# A helical minibinder on the loops of a snaclec subunit

The starting design was a minibinder of 76 residues that laid its second and third helices across a patch of loops on its target, subunit A of the snaclec coagulation factor IX-binding protein from Colubroidea.

Target sequence: DCPSGWSSYEGHCYKPFKLYKTWDDAERFCTEQAKGGHLVSIESAGEADFVAQLVTENIQNTKSYVWIGLRVQGKEKQCSSEWSDGSSVSYENWIEAESKTCLGLEKETGFRKWVNIYCGQQNPFVCEA

Starting design: NALIDERRRLEARVRRILRKIRAGEASEAEIDEIFEDLNDLLRKFRLSPDISPALKREQIAKIEEYFDQLNAALQQ

Predicted complex (target, then binder):
Amino acid sequence: DCPSGWSSYEGHCYKPFKLYKTWDDAERFCTEQAKGGHLVSIESAGEADFVAQLVTENIQNTKSYVWIGLRVQGKEKQCSSEWSDGSSVSYENWIEAESKTCLGLEKETGFRKWVNIYCGQQNPFVCEA
Amino acid sequence: NALIDERRRLEARVRRILRKIRAGEASEAEIDEIFEDLNDLLRKFRLSPDISPALKREQIAKIEEYFDQLNAALQQ
């Protein structure tokens, strides 16, 4: 059975928090809220629908993203590519230098599609335990 | 600098909204709006080419304090 204030789905417990934290702070917050707590992992379409509904019911009206428990190690911003002449890229001049390696849910998709977000942005989140 | 002026205006809004949250009078819409505007300002400072790194860190730290204050009020 889930703690008071947490919702149950297929043997796991979930709670949305309308607090604005970075990905790392949200993850830490989740570990402090429940034994075995973490930011939510979404492993099936059914779970995605459940989480989307939970977010919609509890974090409705936010224009921010909602954190989920996935981060990617910087692969999309790899700076070791070669120019077409074969030379290595050593000088970089990106307009936006910071990686978007943390994932969240976007309101415009009904909180169902995952989006890469800068990990230092402060967003609401869902804990799972 | 225009971004610093924007931060000062947001600080005044944060103070007003904190009072309303503590009084149970803040609407969800205005809470959402202040957080959204704070995130937008963080992004503007982060990406600005015209602000020294030291000033940038200082201003970002102030904005992060506003998040902490708002979160604390919401958890009361």
């Amino acid at each position: 059975d889930c703690p008071s204030g947490w919702s149950s789905y297929e043997g796991h417990c979930y709670k949305p928090f309308k607090l604005y934290k970075t990905w790392d702070d949200a993850e830490r917050f989740c570990t402090e809220q429940a034994k075995g707590g973490h930011l939510v992992s979404i492993e099936s379409a059914g779970e995605a629908d459940f989480v989307a509904q939970l977010v919609t019911e509890n974090i409705q009206n936010t224009k921010s993203y909602v954190w989920i428990g996935l981060r990617v190690q910087g692969k999309e911003k790899q700076c070791s590519s070669e120019w077409s002449d074969g030379s290595s890229v050593s000088y970089e001049n990106w307009i936006e230098a910071e990686s978007k390696t943390c994932l969240g849910l976007e309101k415009e998709t009904g909180f169902r599609k995952w989006v890469n977000i800068y990990c230092g942005q402060q967003n609401p989140f869902v804990c799972e335990a | 600098n225009a971004l610093i002026d924007e931060r000062r205006r947001l600080e005044a809004r944060v103070r007003r909204i904190l009072r309303k949250i503590r009084a149970g009078e803040a609407s969800e819409a205005e809470i959402d709006e202040i957080f959204e505007d704070l995130n937008d300002l963080l992004r503007k400072f982060r990406l600005s080419p015209d602000i020294s790194p030291a000033l940038k860190r200082e201003q970002i730290a102030k904005i992060e304090e506003y998040f902490d204050q708002l979160n604390a009020a919401l958890q009361q």

All structures and outcomes here were computed rather than measured, with the effect of each change inferred from how a structure prediction rated the interface.

In the middle of the site, binder F35 and F67 lay against target Y20, while binder N39 and N71 hydrogen-bonded to the backbone of target Q122 and Y20, respectively. Salt bridges flanked this centre, from binder D32 to target K18 and from binder R46 to target E98. Below, residues belong to the binder unless marked as the target's.

## The face formed by helices 2 and 3

The first design, E36L+R43Q+R46K, altered helix 2. E36 had rested on target K63, R43 had no steady partner, and R46 had touched target Y118 besides pairing with target E98. The design ranked worse than the start. L36 kept the old contact, Q43 grazed target Q121, and K46 hydrogen-bonded to target Y118 but made no salt bridge. That loss may have mattered, as may the loss of helix 3 packing against target L19 and Y20.

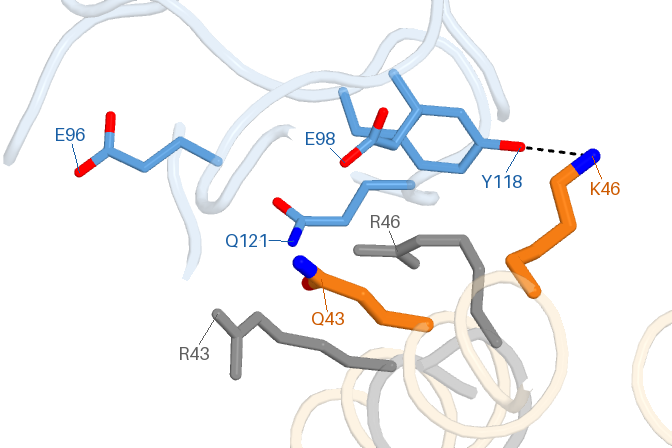
R46K and R43Q beside target E96, E98, Y118 and Q121, with old side chains gray, new ones orange and target residues blue. Dashes in these pictures mark polar contacts in a single prediction; the text follows the consensus of the predictions, so the two can differ.

F35A removed the helix 2 ring that had lain against target Y20. It came out far ahead in the prediction and became the working design. A35 still touched the tyrosine, and I31 now joined it. D32 left target N61 and hydrogen-bonded to target T62, while N39 settled against target Q122. The phenylalanine had probably been too bulky, holding its neighbours away from their partners.

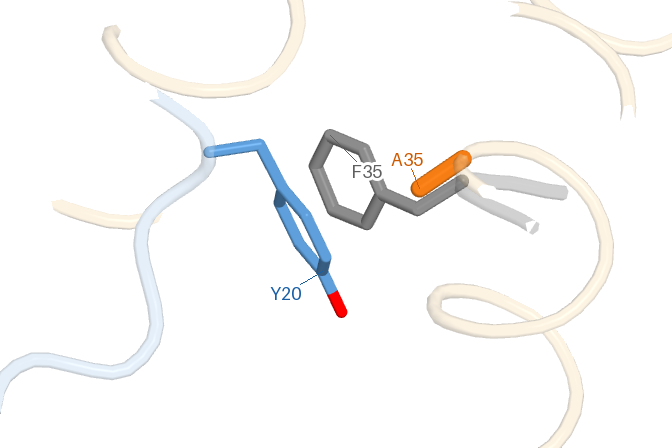
F35A beside target Y20.

F67Q put an amide in place of the helix 3 ring that touched target Y20 and Q122. This design ranked far worse, and the prediction could not place it reliably on the target. Unlike the ring at position 35, this one seemed to supply needed nonpolar packing.

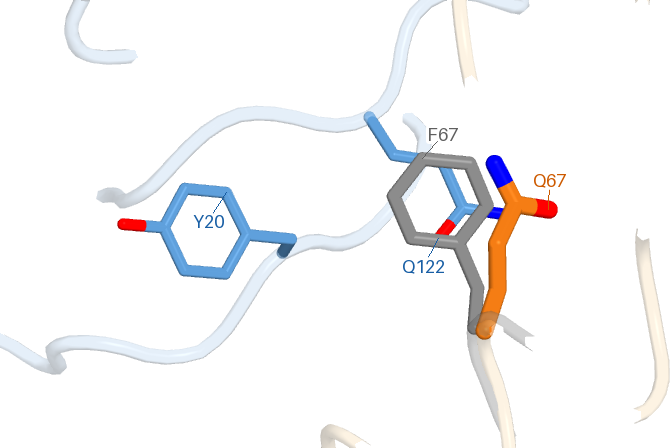
F67Q beside target Y20 and Q122.

E64S shortened and neutralised a helix 3 side chain that had only brushed target Q122. The ranking hardly moved, and the change was not kept. Serine made the same marginal contact, suggesting that the glutamate contributed little.

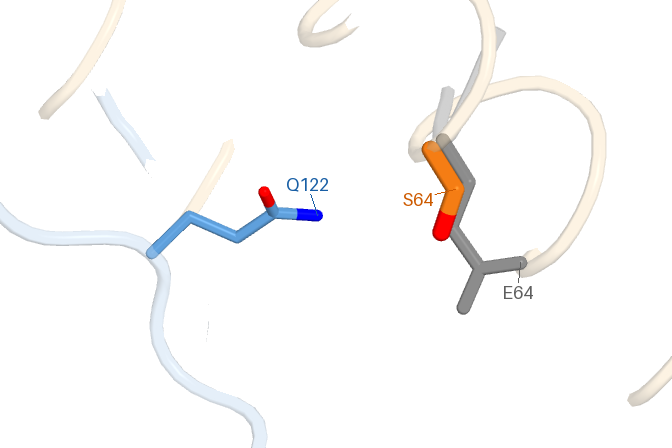
E64S beside target Q122.

E64Q removed the same charge near target Q122 while preserving the side chain's length. It came out about level with the working design, which retained E64. Glutamine also just grazed the target. D32 lost a hydrogen bond to target Y20, so that bond alone was apparently not decisive.

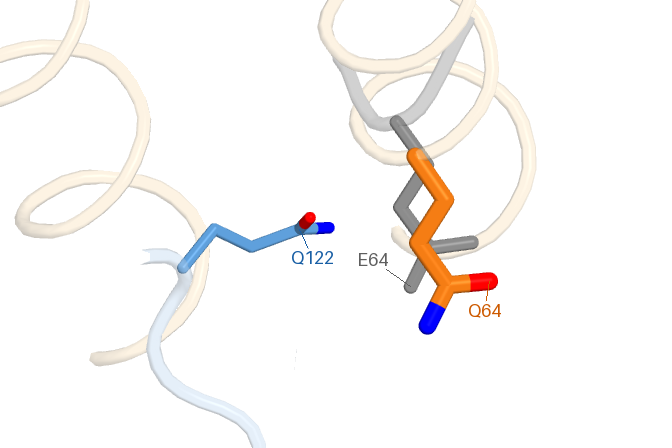
E64Q beside target Q122.

## Helix 2 and the loop around target T62

In D32E+R43T+L70W, the most connected of the old residues was D32, which had hydrogen-bonded to target Y20, T62 and S64 and to the backbone of target K63. R43 had skimmed target E98, and L70 had no lasting contact. The design fell far behind. E32 lay against target N61 and T62, bonding to the latter's backbone, while T43 and W70 found no partner. An extra methylene plausibly carried the carboxylate past the groups that had held it, though the change was not tested alone.

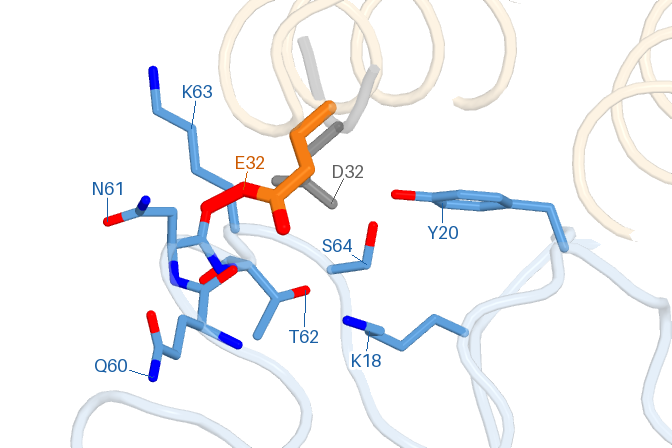
D32E among target K18, Y20 and Q60 through S64.

E28T+D32S+N71W replaced the same aspartate, along with E28, which had brushed target K18 and Q60, and N71, which had touched target L19 and bonded to the backbone of target Y20. It ranked far worse, and no dependable arrangement of the complex emerged. Serine may have been too short for the loop, or tryptophan too large for the asparagine's place.

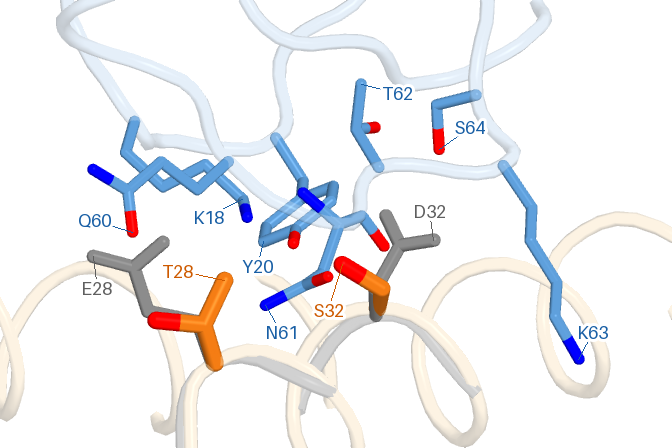
D32S and E28T, laid onto the earlier design's pose, with target K18, Y20 and Q60 through S64.

Next came R46Y+L47N+F67S. R46 had leaned on target Y118, L47 had grazed target A97, and F67 had covered target Y20 and Q122. The prediction put this design far behind. Y46 lay against target I95 and Y118, N47 made no steady contact, and S67 hydrogen-bonded to target Q122. D32 also lost its hold on target T62. Given the result of F67Q, the missing ring was a likely cause.

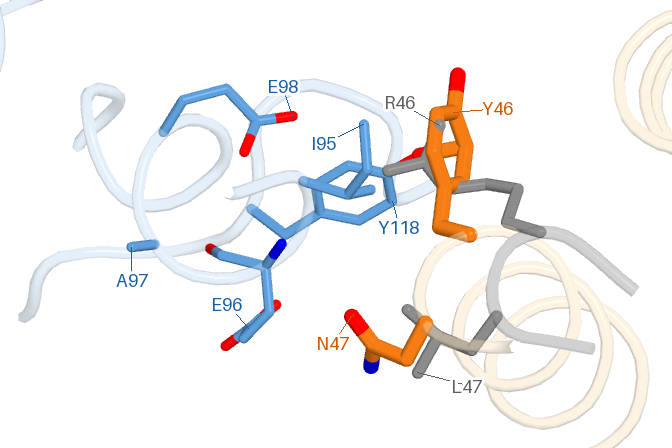
R46Y and L47N near target I95, E96, A97, E98 and Y118.

D32I+N39T+R43H changed the loop-binding aspartate, the asparagine bonded to the backbone of target Q122, and the arginine that skimmed target E98. The result ranked worse. I32 touched target N61 and T62, and T39 touched target Q121, both without hydrogen bonds. H43 gained packing with target Y118 and a bond to target Q121, but these apparently did not make up for the polar contacts given away.

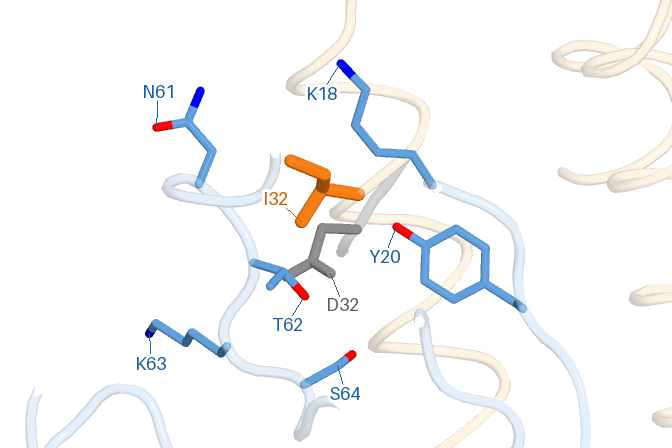
D32I among target K18, Y20 and N61 through S64.

## Target Y20 and the rim near target A97

E28H+A35L+L47D enlarged the alanine facing target Y20 and replaced two rim residues, E28 near target K18 and Q60 and L47 near target A97. It came out far behind. Neither H28 nor D47 held a contact. L35 still met the tyrosine, but the binder shifted, parting I31 from target Y20 and loosening N39 from target Q122. Gains made with F35A were thus undone, probably by the returning bulk.

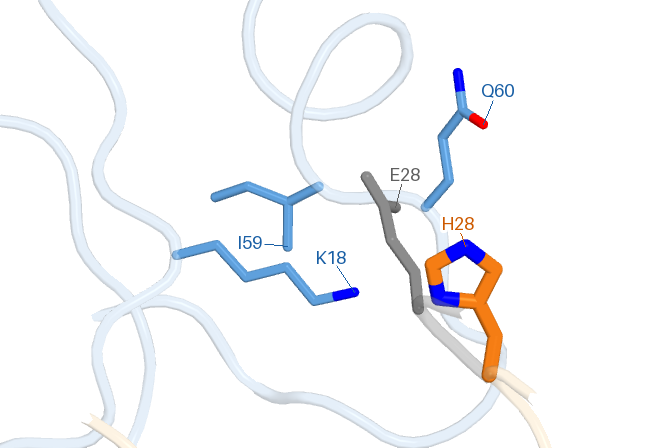
E28H near target K18, I59 and Q60.

L10I+A35F+L47N put phenylalanine back against target Y20, altered L47 beside target A97, and changed L10, a helix 1 residue with no steady target contact. The ranking was far worse. I10 stayed out of the interface and N47 only grazed target E96 and A97. I31 again lost the tyrosine, and D32 lost its bonds to target Y20 and T62, consistent with crowding at position 35.

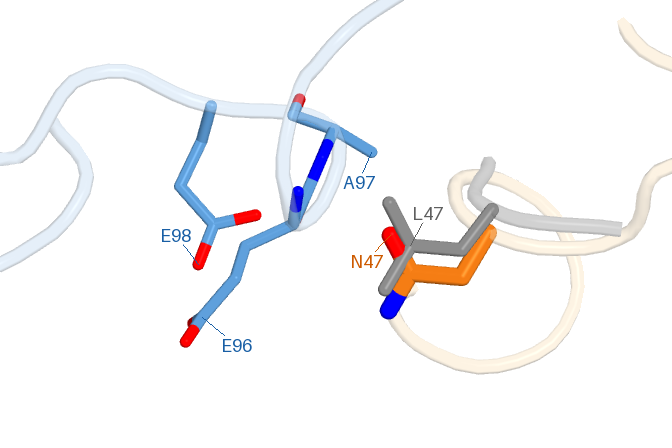
L47N near target E96, A97 and E98.

A35N+R46V+F67M replaced two residues that had rested on target Y20 and the arginine that lay on target Y118. This design ranked far worse and had no trustworthy placement, so its contacts could not be read. Earlier single changes made both the larger residue at 35 and the missing ring at 67 plausible causes.

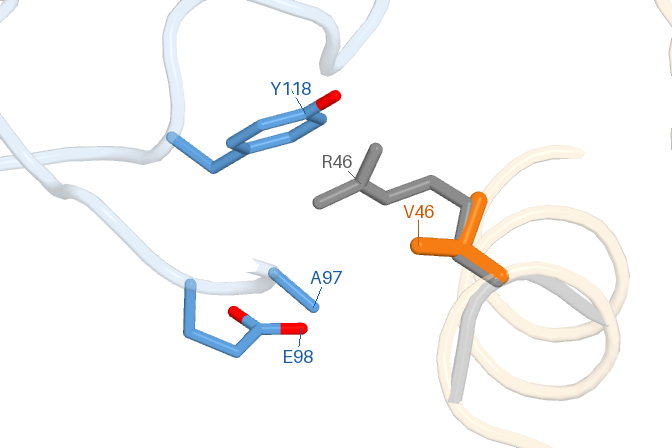
R46V, laid onto the earlier design's pose, with target A97, E98 and Y118.

R46H+N71V+L74Q changed that arginine along with two helix 3 residues that had covered target L19 and Y20. It finished far behind the working design. H46 touched target E96 and Y118, but V71 scarcely reached the target and Q74 had no stable contact. A valine side chain cannot make asparagine's hydrogen bond, and glutamine is a poor partner for leucine, so the loss may have arisen on helix 3.

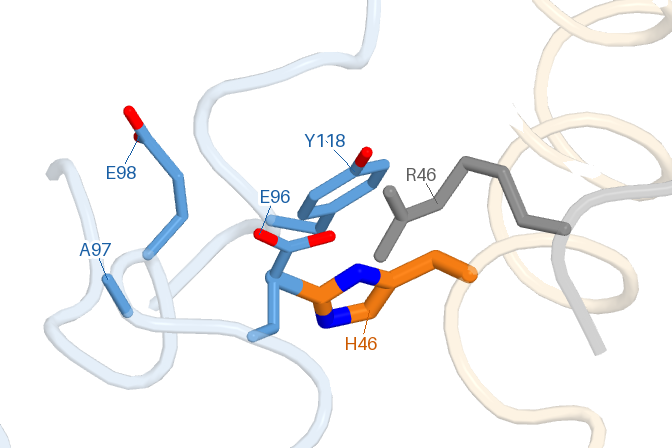
R46H near target E96, A97, E98 and Y118.

## The periphery and the target's lysines

In E28D+E36H+Q75M, E28 had made glancing contact with target K18 and Q60, E36 had rested on target K63, and Q75 on target L19. The combination ranked better and became the working design. D28 formed a salt bridge with target K18, and the unchanged E33 formed one with target K63. H36 and M75 kept their predecessors' partners. Either the new charge pairs or a more hydrophobic neighbour for target L19 could have helped.

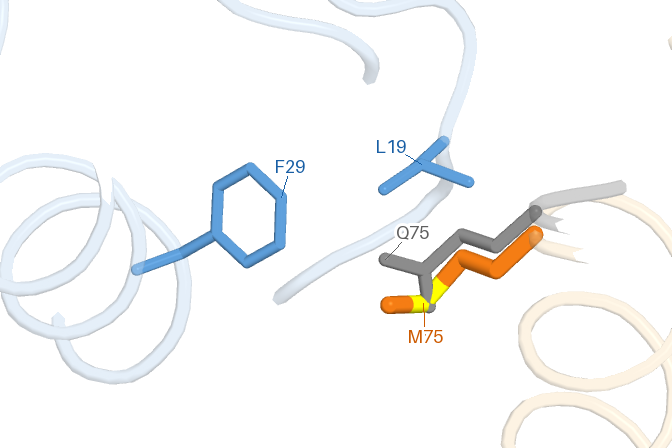
Q75M near target L19 and F29.

D32G+E33D+R46K removed the side chain bonded into the loop around target T62, shortened the acid paired with target K63, and exchanged the base lying on target Y118. It came out behind. D33 and K46 preserved the old contacts, whereas G32 only brushed target Y20, N61 and K63. The aspartate's lost hydrogen bonds were the likeliest explanation, although glycine also tends to destabilise helices.

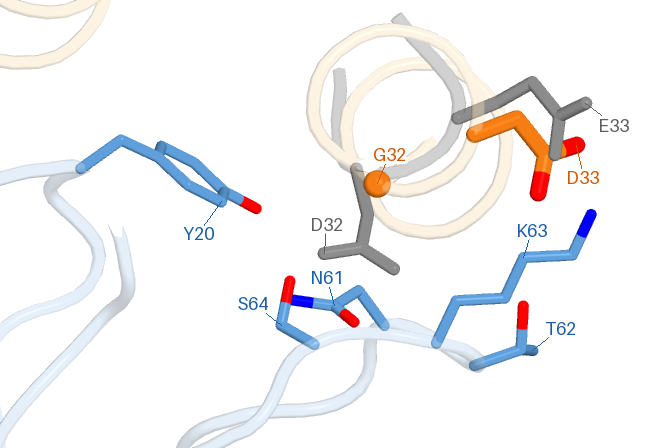
D32G and E33D beside target Y20 and N61 through S64.

I60Q made a helix 3 residue polar where the isoleucine had no steady contact with the target. The ranking was essentially unchanged, and I60 stayed. The glutamine found no partner either, as expected for a position outside the interface.

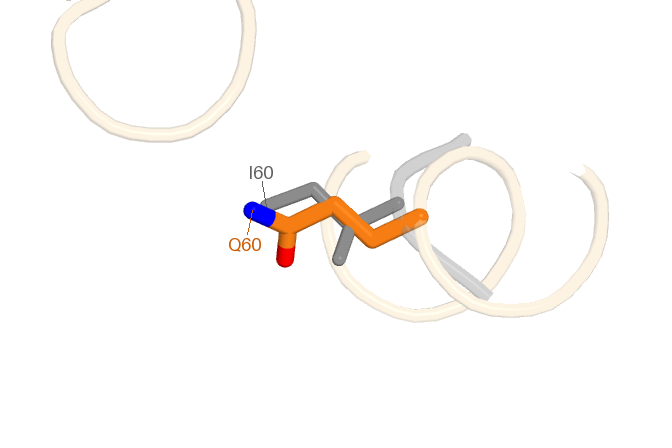
I60Q on the binder, with no target residue close enough to draw.

## From target Q122 across the site

A35V+N39D+F67D altered the centre, where A35 and F67 had met target Y20 and N39 had lain against target Q121 and Q122. The design ranked far worse. V35 touched the tyrosine and both new aspartates hydrogen-bonded to target Q122, but the binder moved, losing the E33 salt bridge and the packing of R46 against target Y118. Added hydrogen bonds seemingly could not offset a missing ring, a branched residue at 35, or both.

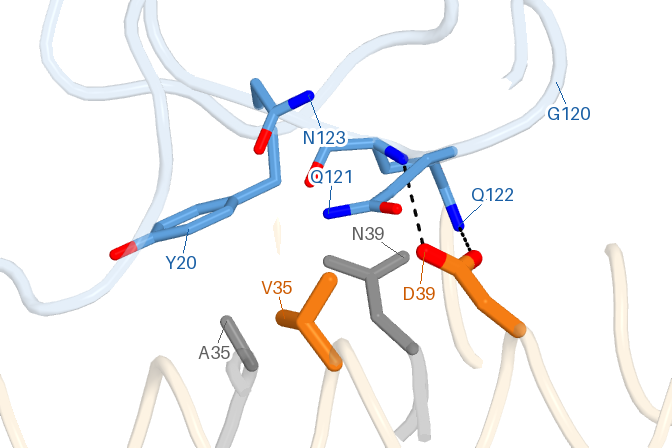
N39D and A35V beside target Y20 and G120 through N123.

R43M+E64R+L74I replaced an arginine without a steady partner, a glutamate that grazed target Q122, and a leucine lying on target L19 and Y20. It came out ahead in the prediction and was carried forward. M43 packed against target Y118 and Q121, and L42 also reached target Y118. R64 hydrogen-bonded to target Q122 and the backbone of target G120, while I74 kept the leucine's contacts. Arginine's reach may have offered what serine and glutamine had not, but the new packing could equally explain the gain.

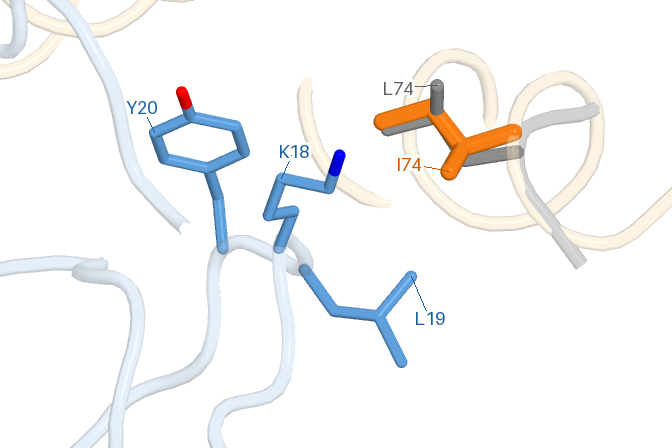
L74I beside target K18, L19 and Y20.

In A29L+D32H+L47F, A29 had skimmed target N61, D32 had held its network around target T62, and L47 no longer had a steady contact. This design ranked worse. Neither L29 nor F47 engaged the target. H32 bonded to target Y20 and the backbone of target Q60, but gave up the bonds to target T62, K63 and S64, again suggesting that the loop suited a short carboxylate.

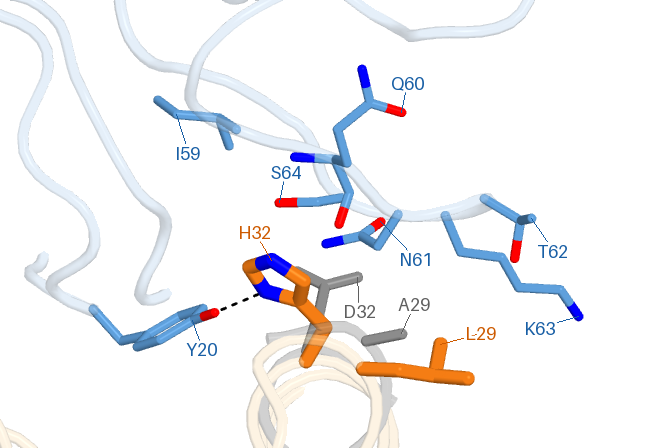
D32H and A29L near target Y20 and I59 through S64.

## The interface as a whole

The best design carried E28D+F35A+E36H+R43M+E64R+L74I+Q75M. It ranked far better than the start, and its interface was predicted with confidence.

Final design: NALIDERRRLEARVRRILRKIRAGEASDAEIDEIAHDLNDLLMKFRLSPDISPALKREQIAKIREYFDQLNAAIMQ

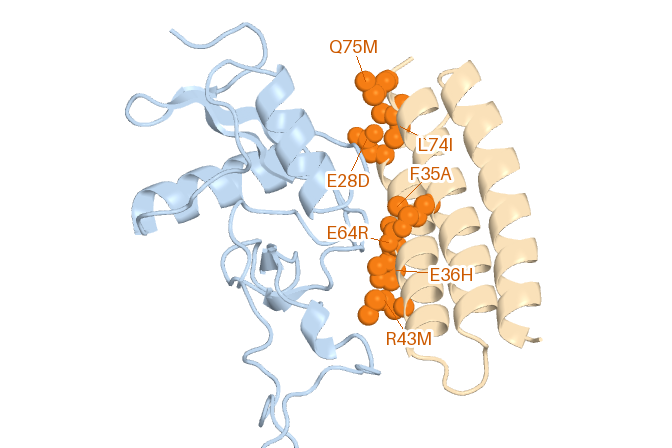
The whole final complex, with the target pale blue, the binder pale orange and side chains that differ from the start as orange spheres.

The predictions favoured a binder fitted closely around target Y20. The clearest evidence, from single changes, was for a small side chain at position 35 and an aromatic ring at 67. I31, I74 and M75 extended the nonpolar cover over target L19 and Y20. Around this core, the predictions favoured short polar side chains: aspartate at 32 for the loop from target T62 to S64, and asparagines at 39 and 71 for the target's backbone. Every design replacing one of these fell behind, though always with other changes present.

At the edges, the favoured designs placed acids at 28 and 33 opposite target K18 and K63, laid L42, M43 and R46 against target Y118, and reached target G120 and Q122 with R64. These preferences were less certain, since they emerged only in combinations. The predictions argued against adding bulk at 35, trading the ring at 67 for polar contacts, and lengthening, trimming or neutralising the aspartate at 32.